Designing a minibinder against ferredoxin:thioredoxin reductase

The binder covers a surface of Oceanispirochaeta ferredoxin:thioredoxin reductase formed by a helical stretch and neighboring loops, with hydrophobic and charged side chains close together. It is a 64-residue minibinder that faces this surface with its strands and helices. Every structure here is a computer model of the complex, and every outcome is a prediction drawn from such models rather than a measurement.

Target sequence: MGRKTREDVQLFLEAVSKKQGLILNNDKDHVDSIADGLMEMYNSLGYFNCPCREAWGDRKKDRDIICPCSYCEMDVQEYGQCYCGLFVSEDSQDKELGSIPDRRDDELYP

Starting binder sequence: QKHVVFWIKEPGGRPQIFVSREGVSEEEIEEIRRLAEEKGYLVIIFEIPEFILERLLERLRRRQ

Computed backbone of the complex, before any changes:
Amino acid sequence: MGRKTREDVQLFLEAVSKKQGLILNNDKDHVDSIADGLMEMYNSLGYFNCPCREAWGDRKKDRDIICPCSYCEMDVQEYGQCYCGLFVSEDSQDKELGSIPDRRDDELYP
Amino acid sequence: QKHVVFWIKEPGGRPQIFVSREGVSEEEIEEIRRLAEEKGYLVIIFEIPEFILERLLERLRRRQ
């Protein structure tokens, strides 16, 4: 697979936002930070693995935390933000990101 | 301030996470990548915000 640039990651995130009905956090510095992590994960693993969670580095074992993770919609609905703070509810825009519970079962971690 | 995380995995092994709060030079990063390639290790190096580092470290402590 070819390498991804930061611009490629931004286009991916915008596509996810549109397709899934998720709202990107308007804190550009935060989004850029997470996007850099996504770029490094893709260029190393071949998929956009979550940079905010401990990963196996195995696509099958990591499937639930490939961006957008399986938990994102529920976390946004329940807490106003996803785990990494990449996507937020409309009401949580401009709020400082908080720590939210990790919805991923401990048994799924390495 | 962002921290540099090294995620290192040997084939068939568990991932290991190392953190440099002070950062690492580009020369050090290239050496780490070269050694990892030589040994067949997968290494991923990226910067993370403090609150994400704290979550990662908290999880690792609970596992041990």

Each trial makes one substitution in the working design, the best binder so far, and is compared with it.

1. What does R59F, in the binder's second helix, do? The predicted effect is positive. R59 forms a salt bridge with target D106 and lies against Y109, whereas F59 rests on target Y109 and E54. Binder R63 trades its salt bridge with target E54 for a hydrogen bond to the D106 backbone. An aromatic ring may suit the surface beside Y109 better than a charge does. F59 joins the working design.

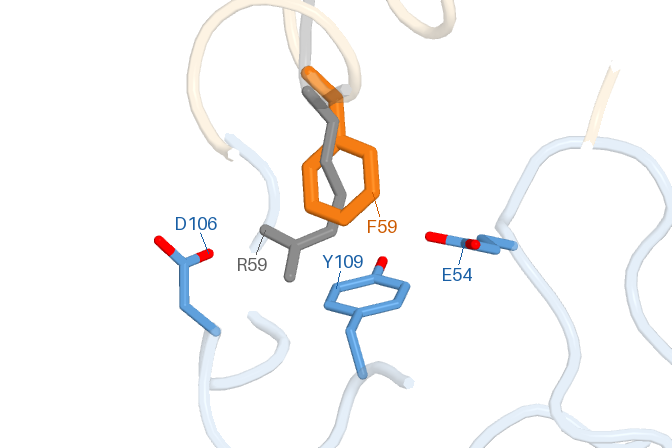
R59F beside target E54, D106 and Y109, with the old side chain gray, the new one orange and target residues blue. These views use one predicted model apiece and draw its polar contacts as dashes; only those that persist from model to model count as bonds in the text.

2. How does the binder fare with the loop substitution P15T? It is predicted to bind far worse. P15 sits against target P110, but with threonine the complex cannot be modeled reliably, so the new contacts are unknown. Proline's rigid ring may hold this loop in a shape that fits the target.

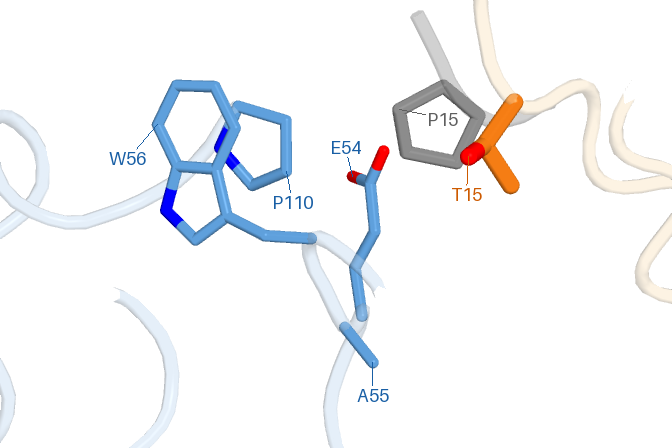
P15T with target E54, A55, W56 and P110.

3. What follows from F46Q in the third strand? Computed binding goes down sharply. F46 covers target G37, E40, M41 and P51, which glutamine only grazes. Glycine's lack of a side chain leaves room for a broad ring, and a flexible, polar amide probably fills that space poorly. Binder P49 also loses target I34, and F51 loses target G98.

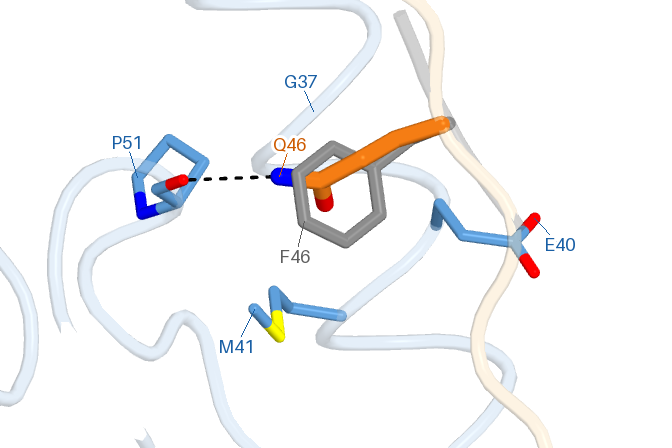
F46Q with target G37, E40, M41 and P51.

4. How does R14K, in a binder loop, compare? The predicted effect is negative. R14 touches target P110 and hydrogen-bonds to its backbone, while lysine keeps the touch without the bond. Since both are positively charged, arginine's reach and hydrogen-bonding geometry seem to be what count.

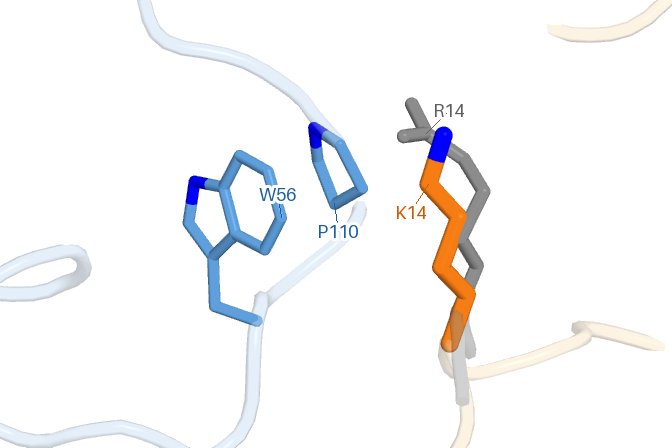
R14K near target W56 and P110.

5. What happens with R55M in the second helix? Computed binding goes up. Both side chains lie against target Y83 and S99, though methionine gives up the hydrogen bond to the Y83 backbone. Binder F51 gains contact with target C84 and a backbone hydrogen bond to S99, and binder R62 gains a salt bridge with target D102. Binder W7 and P49 lose target W56 and I34, respectively. A nonpolar side chain may let the helix settle more snugly. M55 is carried forward.

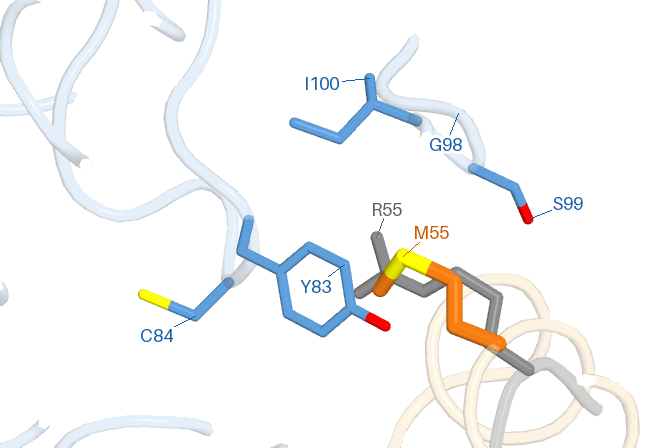
R55M among target Y83, C84, G98, S99 and I100.

6. What is the effect of I52M, in the same helix? The variant is predicted to bind much worse. I52 touches target C52, and methionine reaches I34 as well. However, binder W7 loses target L45 and its hydrogen bond to the A55 backbone, and F46 loses target E40. The longer side chain may fit poorly enough to shift the binder.

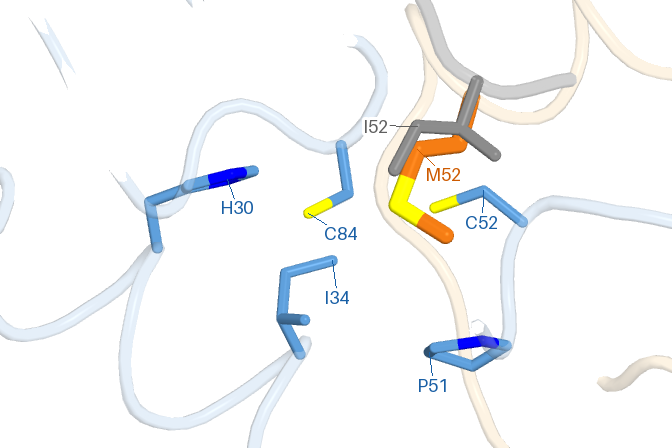
I52M with target H30, I34, P51, C52 and C84.

7. Where does F51Q, also in the second helix, lead? Computed binding goes down. F51 spans target H30, C84, L97 and G98, and its backbone hydrogen-bonds to S99. Glutamine retains L97 and G98 and bonds to the G98 backbone, but loses the rest. Binder P49 picks up target H30, S33 and I34, yet these gains apparently cannot replace the ring's broad coverage.

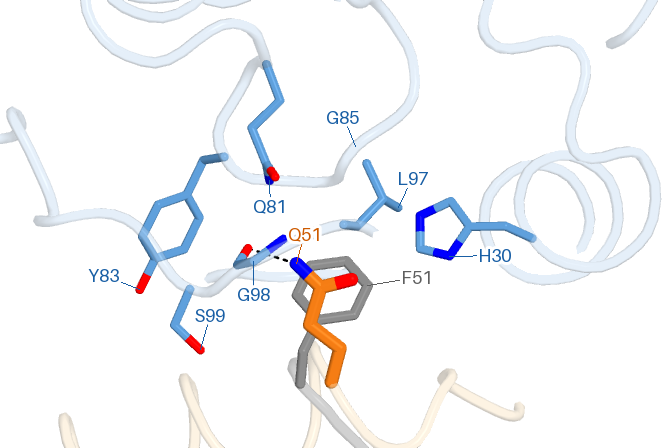
F51Q with target H30, Y83, L97, G98 and S99.

8. What comes of E47N in the third strand? The binder is predicted to bind better. Glutamate and asparagine alike only brush target S33, so the contacts do not explain the gain. Removing a negative charge could help near a surface with several acidic residues, but that is conjecture. N47 enters the working design.

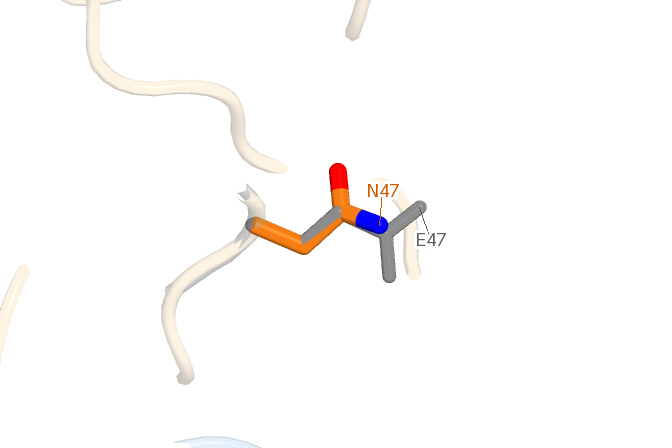
E47N, with no target residue close enough to be drawn.

9. What does I52M do now that N47 is present? The predicted effect is strongly negative. Methionine keeps target C52 and adds I34 and C84, while binder R63 gains target Y109. The contact losses seen earlier do not recur, so they cannot be the whole explanation. Compact isoleucine may simply fit better, and extra contacts are no guarantee of improvement.

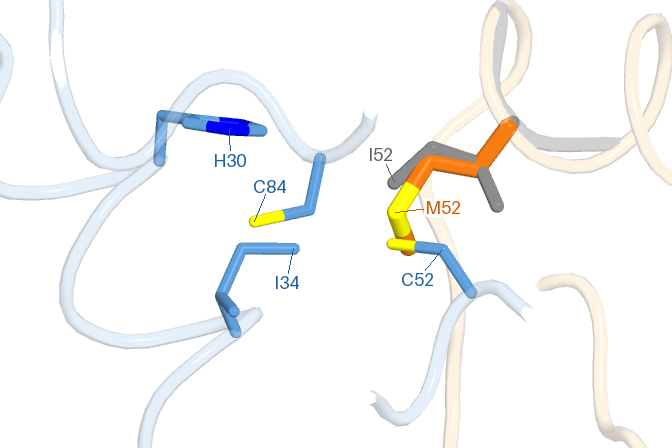
I52M with target H30, I34, C52 and C84.

10. How does W7Y, in the first strand, turn out? It is predicted to bind worse. W7 lies across target L45, A55 and G57 and hydrogen-bonds to the A55 backbone. Tyrosine preserves the bond and the A55 contact but misses L45 and G57, suggesting that the larger indole ring matters. Binder R62 also loses its salt bridge with target D102.

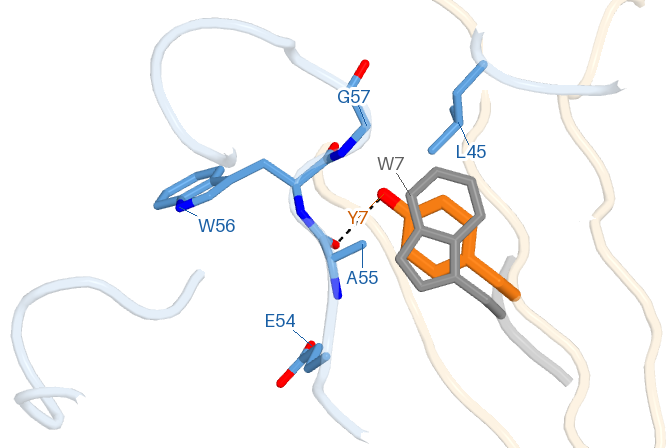
W7Y with target L45, E54, A55, W56 and G57.

11. What if M55R returns arginine to the second helix? Computed binding goes down. Arginine recovers the hydrogen bond to the backbone of target Y83 and still touches Y83 and S99. But binder F51 loses target C84 and its bond to S99, and R62 loses target D102. These are the contacts that arrived with methionine, which supports the idea that M55 helps its neighbors sit well.

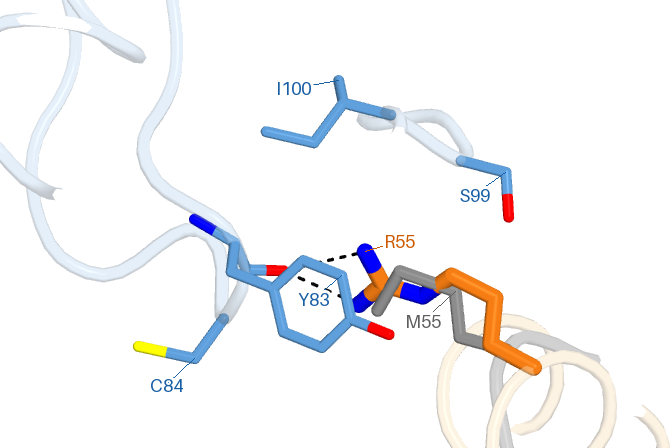
M55R with target Y83, C84, S99 and I100.

12. What does R62F do near the end of the second helix? Computed binding goes down steeply. R62 forms salt bridges with target D102 and D106, whereas phenylalanine finds no lasting contact. Binder R33 also loses its salt bridge with target E40. The exchange that helps at position 59 hurts here, probably because these aspartates call for a positive partner.

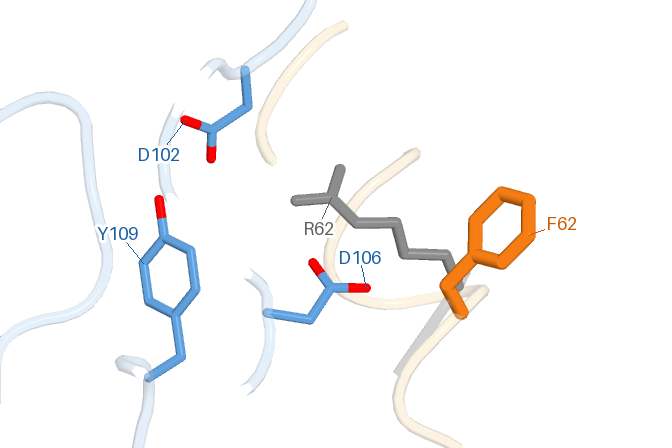
R62F with target D102, D106 and Y109.

13. How does R14K fare in the present working design? The predicted effect is negative. Arginine's hydrogen bond to the backbone of target P110 gives way to a simple touch from lysine. The same loss in a different background strengthens the inference that this bond matters.

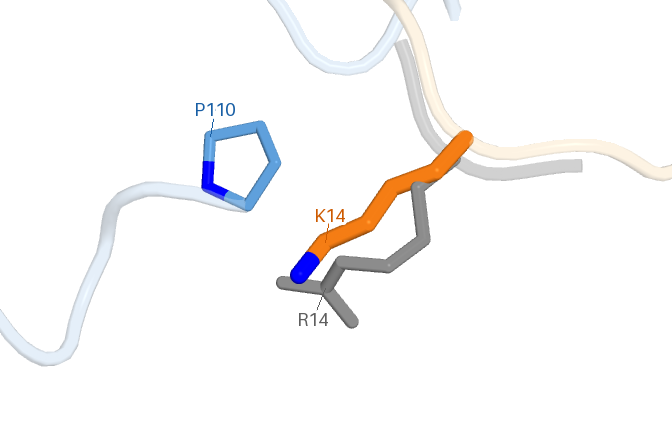
R14K beside target P110.

14. What results from I44L in the third strand? The variant is predicted to bind far worse. Both isomers contact target E40, M41, S44 and L45, although binder F46 loses target E40. The contacts alone hardly account for so large a drop. Isoleucine branches at the beta carbon, a shape that suits strands, and leucine may support this strand or fit against the target helix less well.

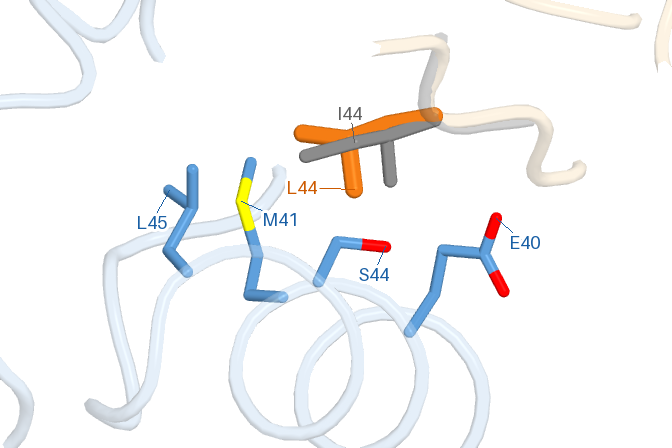
I44L against target E40, M41, S44 and L45.

15. What about W7F in the first strand? Computed binding goes down. Phenylalanine keeps no consistent hold on target L45, A55 or G57, and its ring cannot donate a hydrogen bond to the A55 backbone. Binder R33 also loses target E40. Tyrosine falls short even with that bond, so tryptophan probably contributes through size as well.

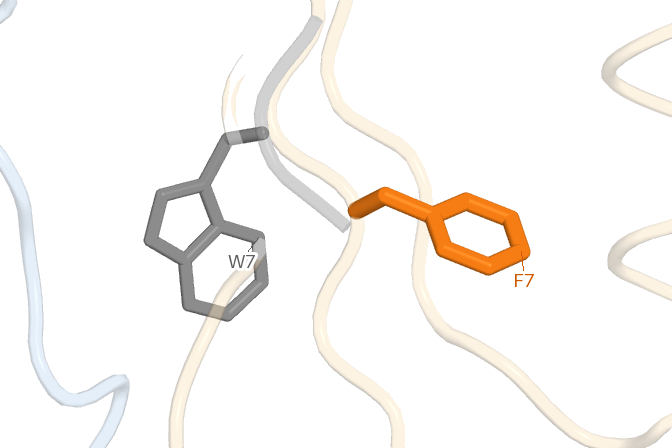
W7F, with the old binder laid onto the new pose and no target residue close enough to be drawn.

16. What happens with E54S in the binder's second helix? It is predicted to bind worse. Either side chain makes only glancing contact with target S99, so the local contacts offer no explanation. Binder R33 loses its salt bridge with target E40, and serine's weaker tendency to form helices may also play a part.

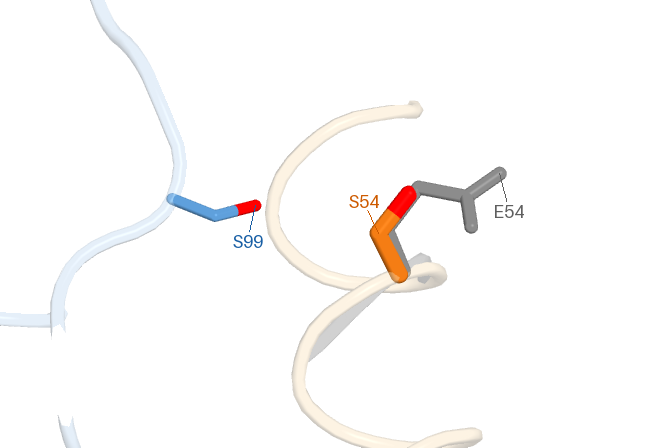
Binder E54S near target S99.

17. How does I44V compare in the third strand? Computed binding stays about the same, and the working design keeps I44. Valine retains target E40 and M41 but no longer reaches S44 or L45. Like isoleucine, and unlike leucine, it is beta-branched, suggesting that shape matters more here than reach.

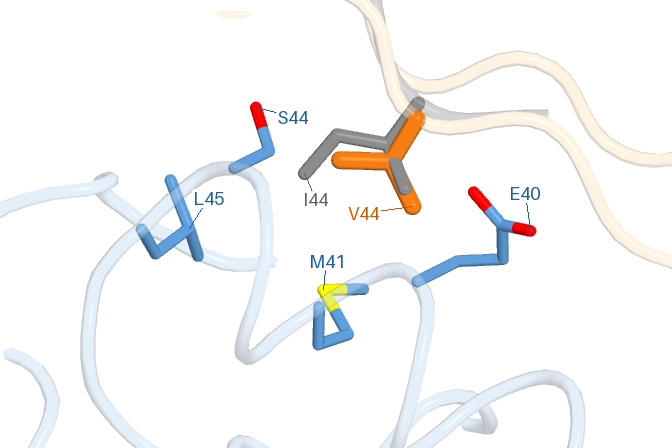
I44V with target E40, M41, S44 and L45.

18. What is the result of F46L, on the same strand? The predicted effect is negative. Leucine holds target G37 and P51 but loses E40 and M41. Binder E54 gains a hydrogen bond to target S99, and M55 reaches target I100, without making up the difference. Leucine's nonpolar bulk seems to replace part of the ring, which would explain a smaller drop than with glutamine.

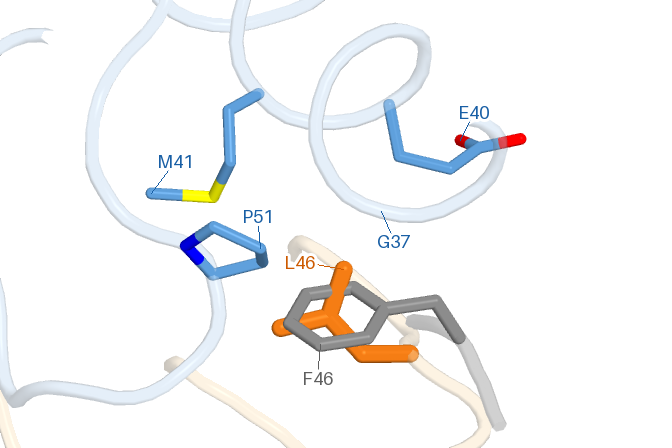
F46L with target G37, E40, M41 and P51.

19. What does F46R do at this position? Computed binding goes down by a large margin. Arginine touches target G37 and P51 and hydrogen-bonds to the P51 backbone, but loses M41 and E40, forming no salt bridge with that glutamate. Binder E54 again bonds to target S99. Together with glutamine and leucine, this points to a site that prefers a broad, nonpolar ring.

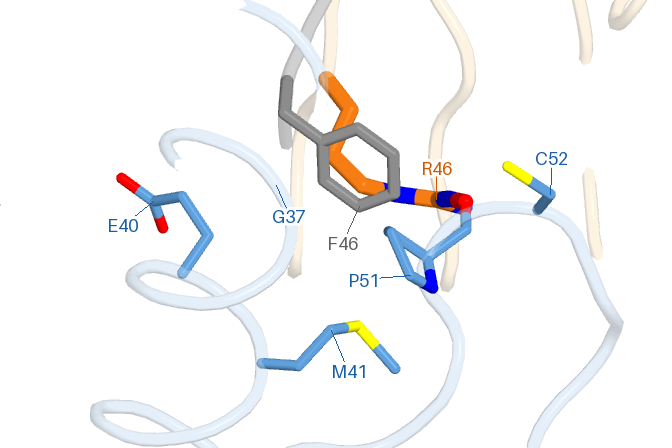
F46R with target G37, E40, M41, P51 and C52.

The best design overall carries R59F, R55M and E47N. It is predicted to bind far better than the starting binder, and its interface is modeled with confidence.

Final binder sequence: QKHVVFWIKEPGGRPQIFVSREGVSEEEIEEIRRLAEEKGYLVIIFNIPEFILEMLLEFLRRRQ

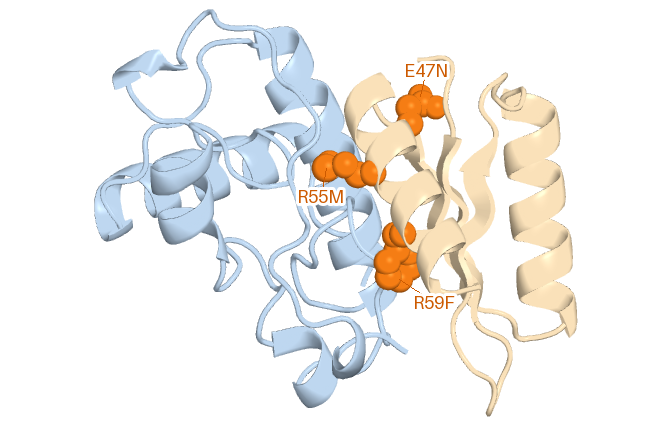
The whole final complex, with the target pale blue, the binder pale orange and side chains that differ from the start as orange spheres.

The predictions favor a binder that covers this target with large aromatic side chains: W7 over target L45, A55 and G57, F46 over G37, M41 and P51, F51 between H30, C84 and L97, and F59 against Y109. Among these, closely fitting nonpolar residues do best, with isoleucine or valine at binder position 44, isoleucine at 52, methionine at 55 and proline at 15.

The models also favor arginine at binder position 62 for target D102 and D106, and at 14 for the backbone of target P110. Binder R33 pairs with target E40, though it is not itself varied. At the margins, asparagine is preferred to glutamate at binder position 47, and glutamate to serine at 54, for reasons the contacts leave open. The changes to avoid, by these predictions, are smaller rings at 7, polar replacements at 46 and 51, leucine at 44 or 46, methionine at 52, and the loss of P15, R14 or R62.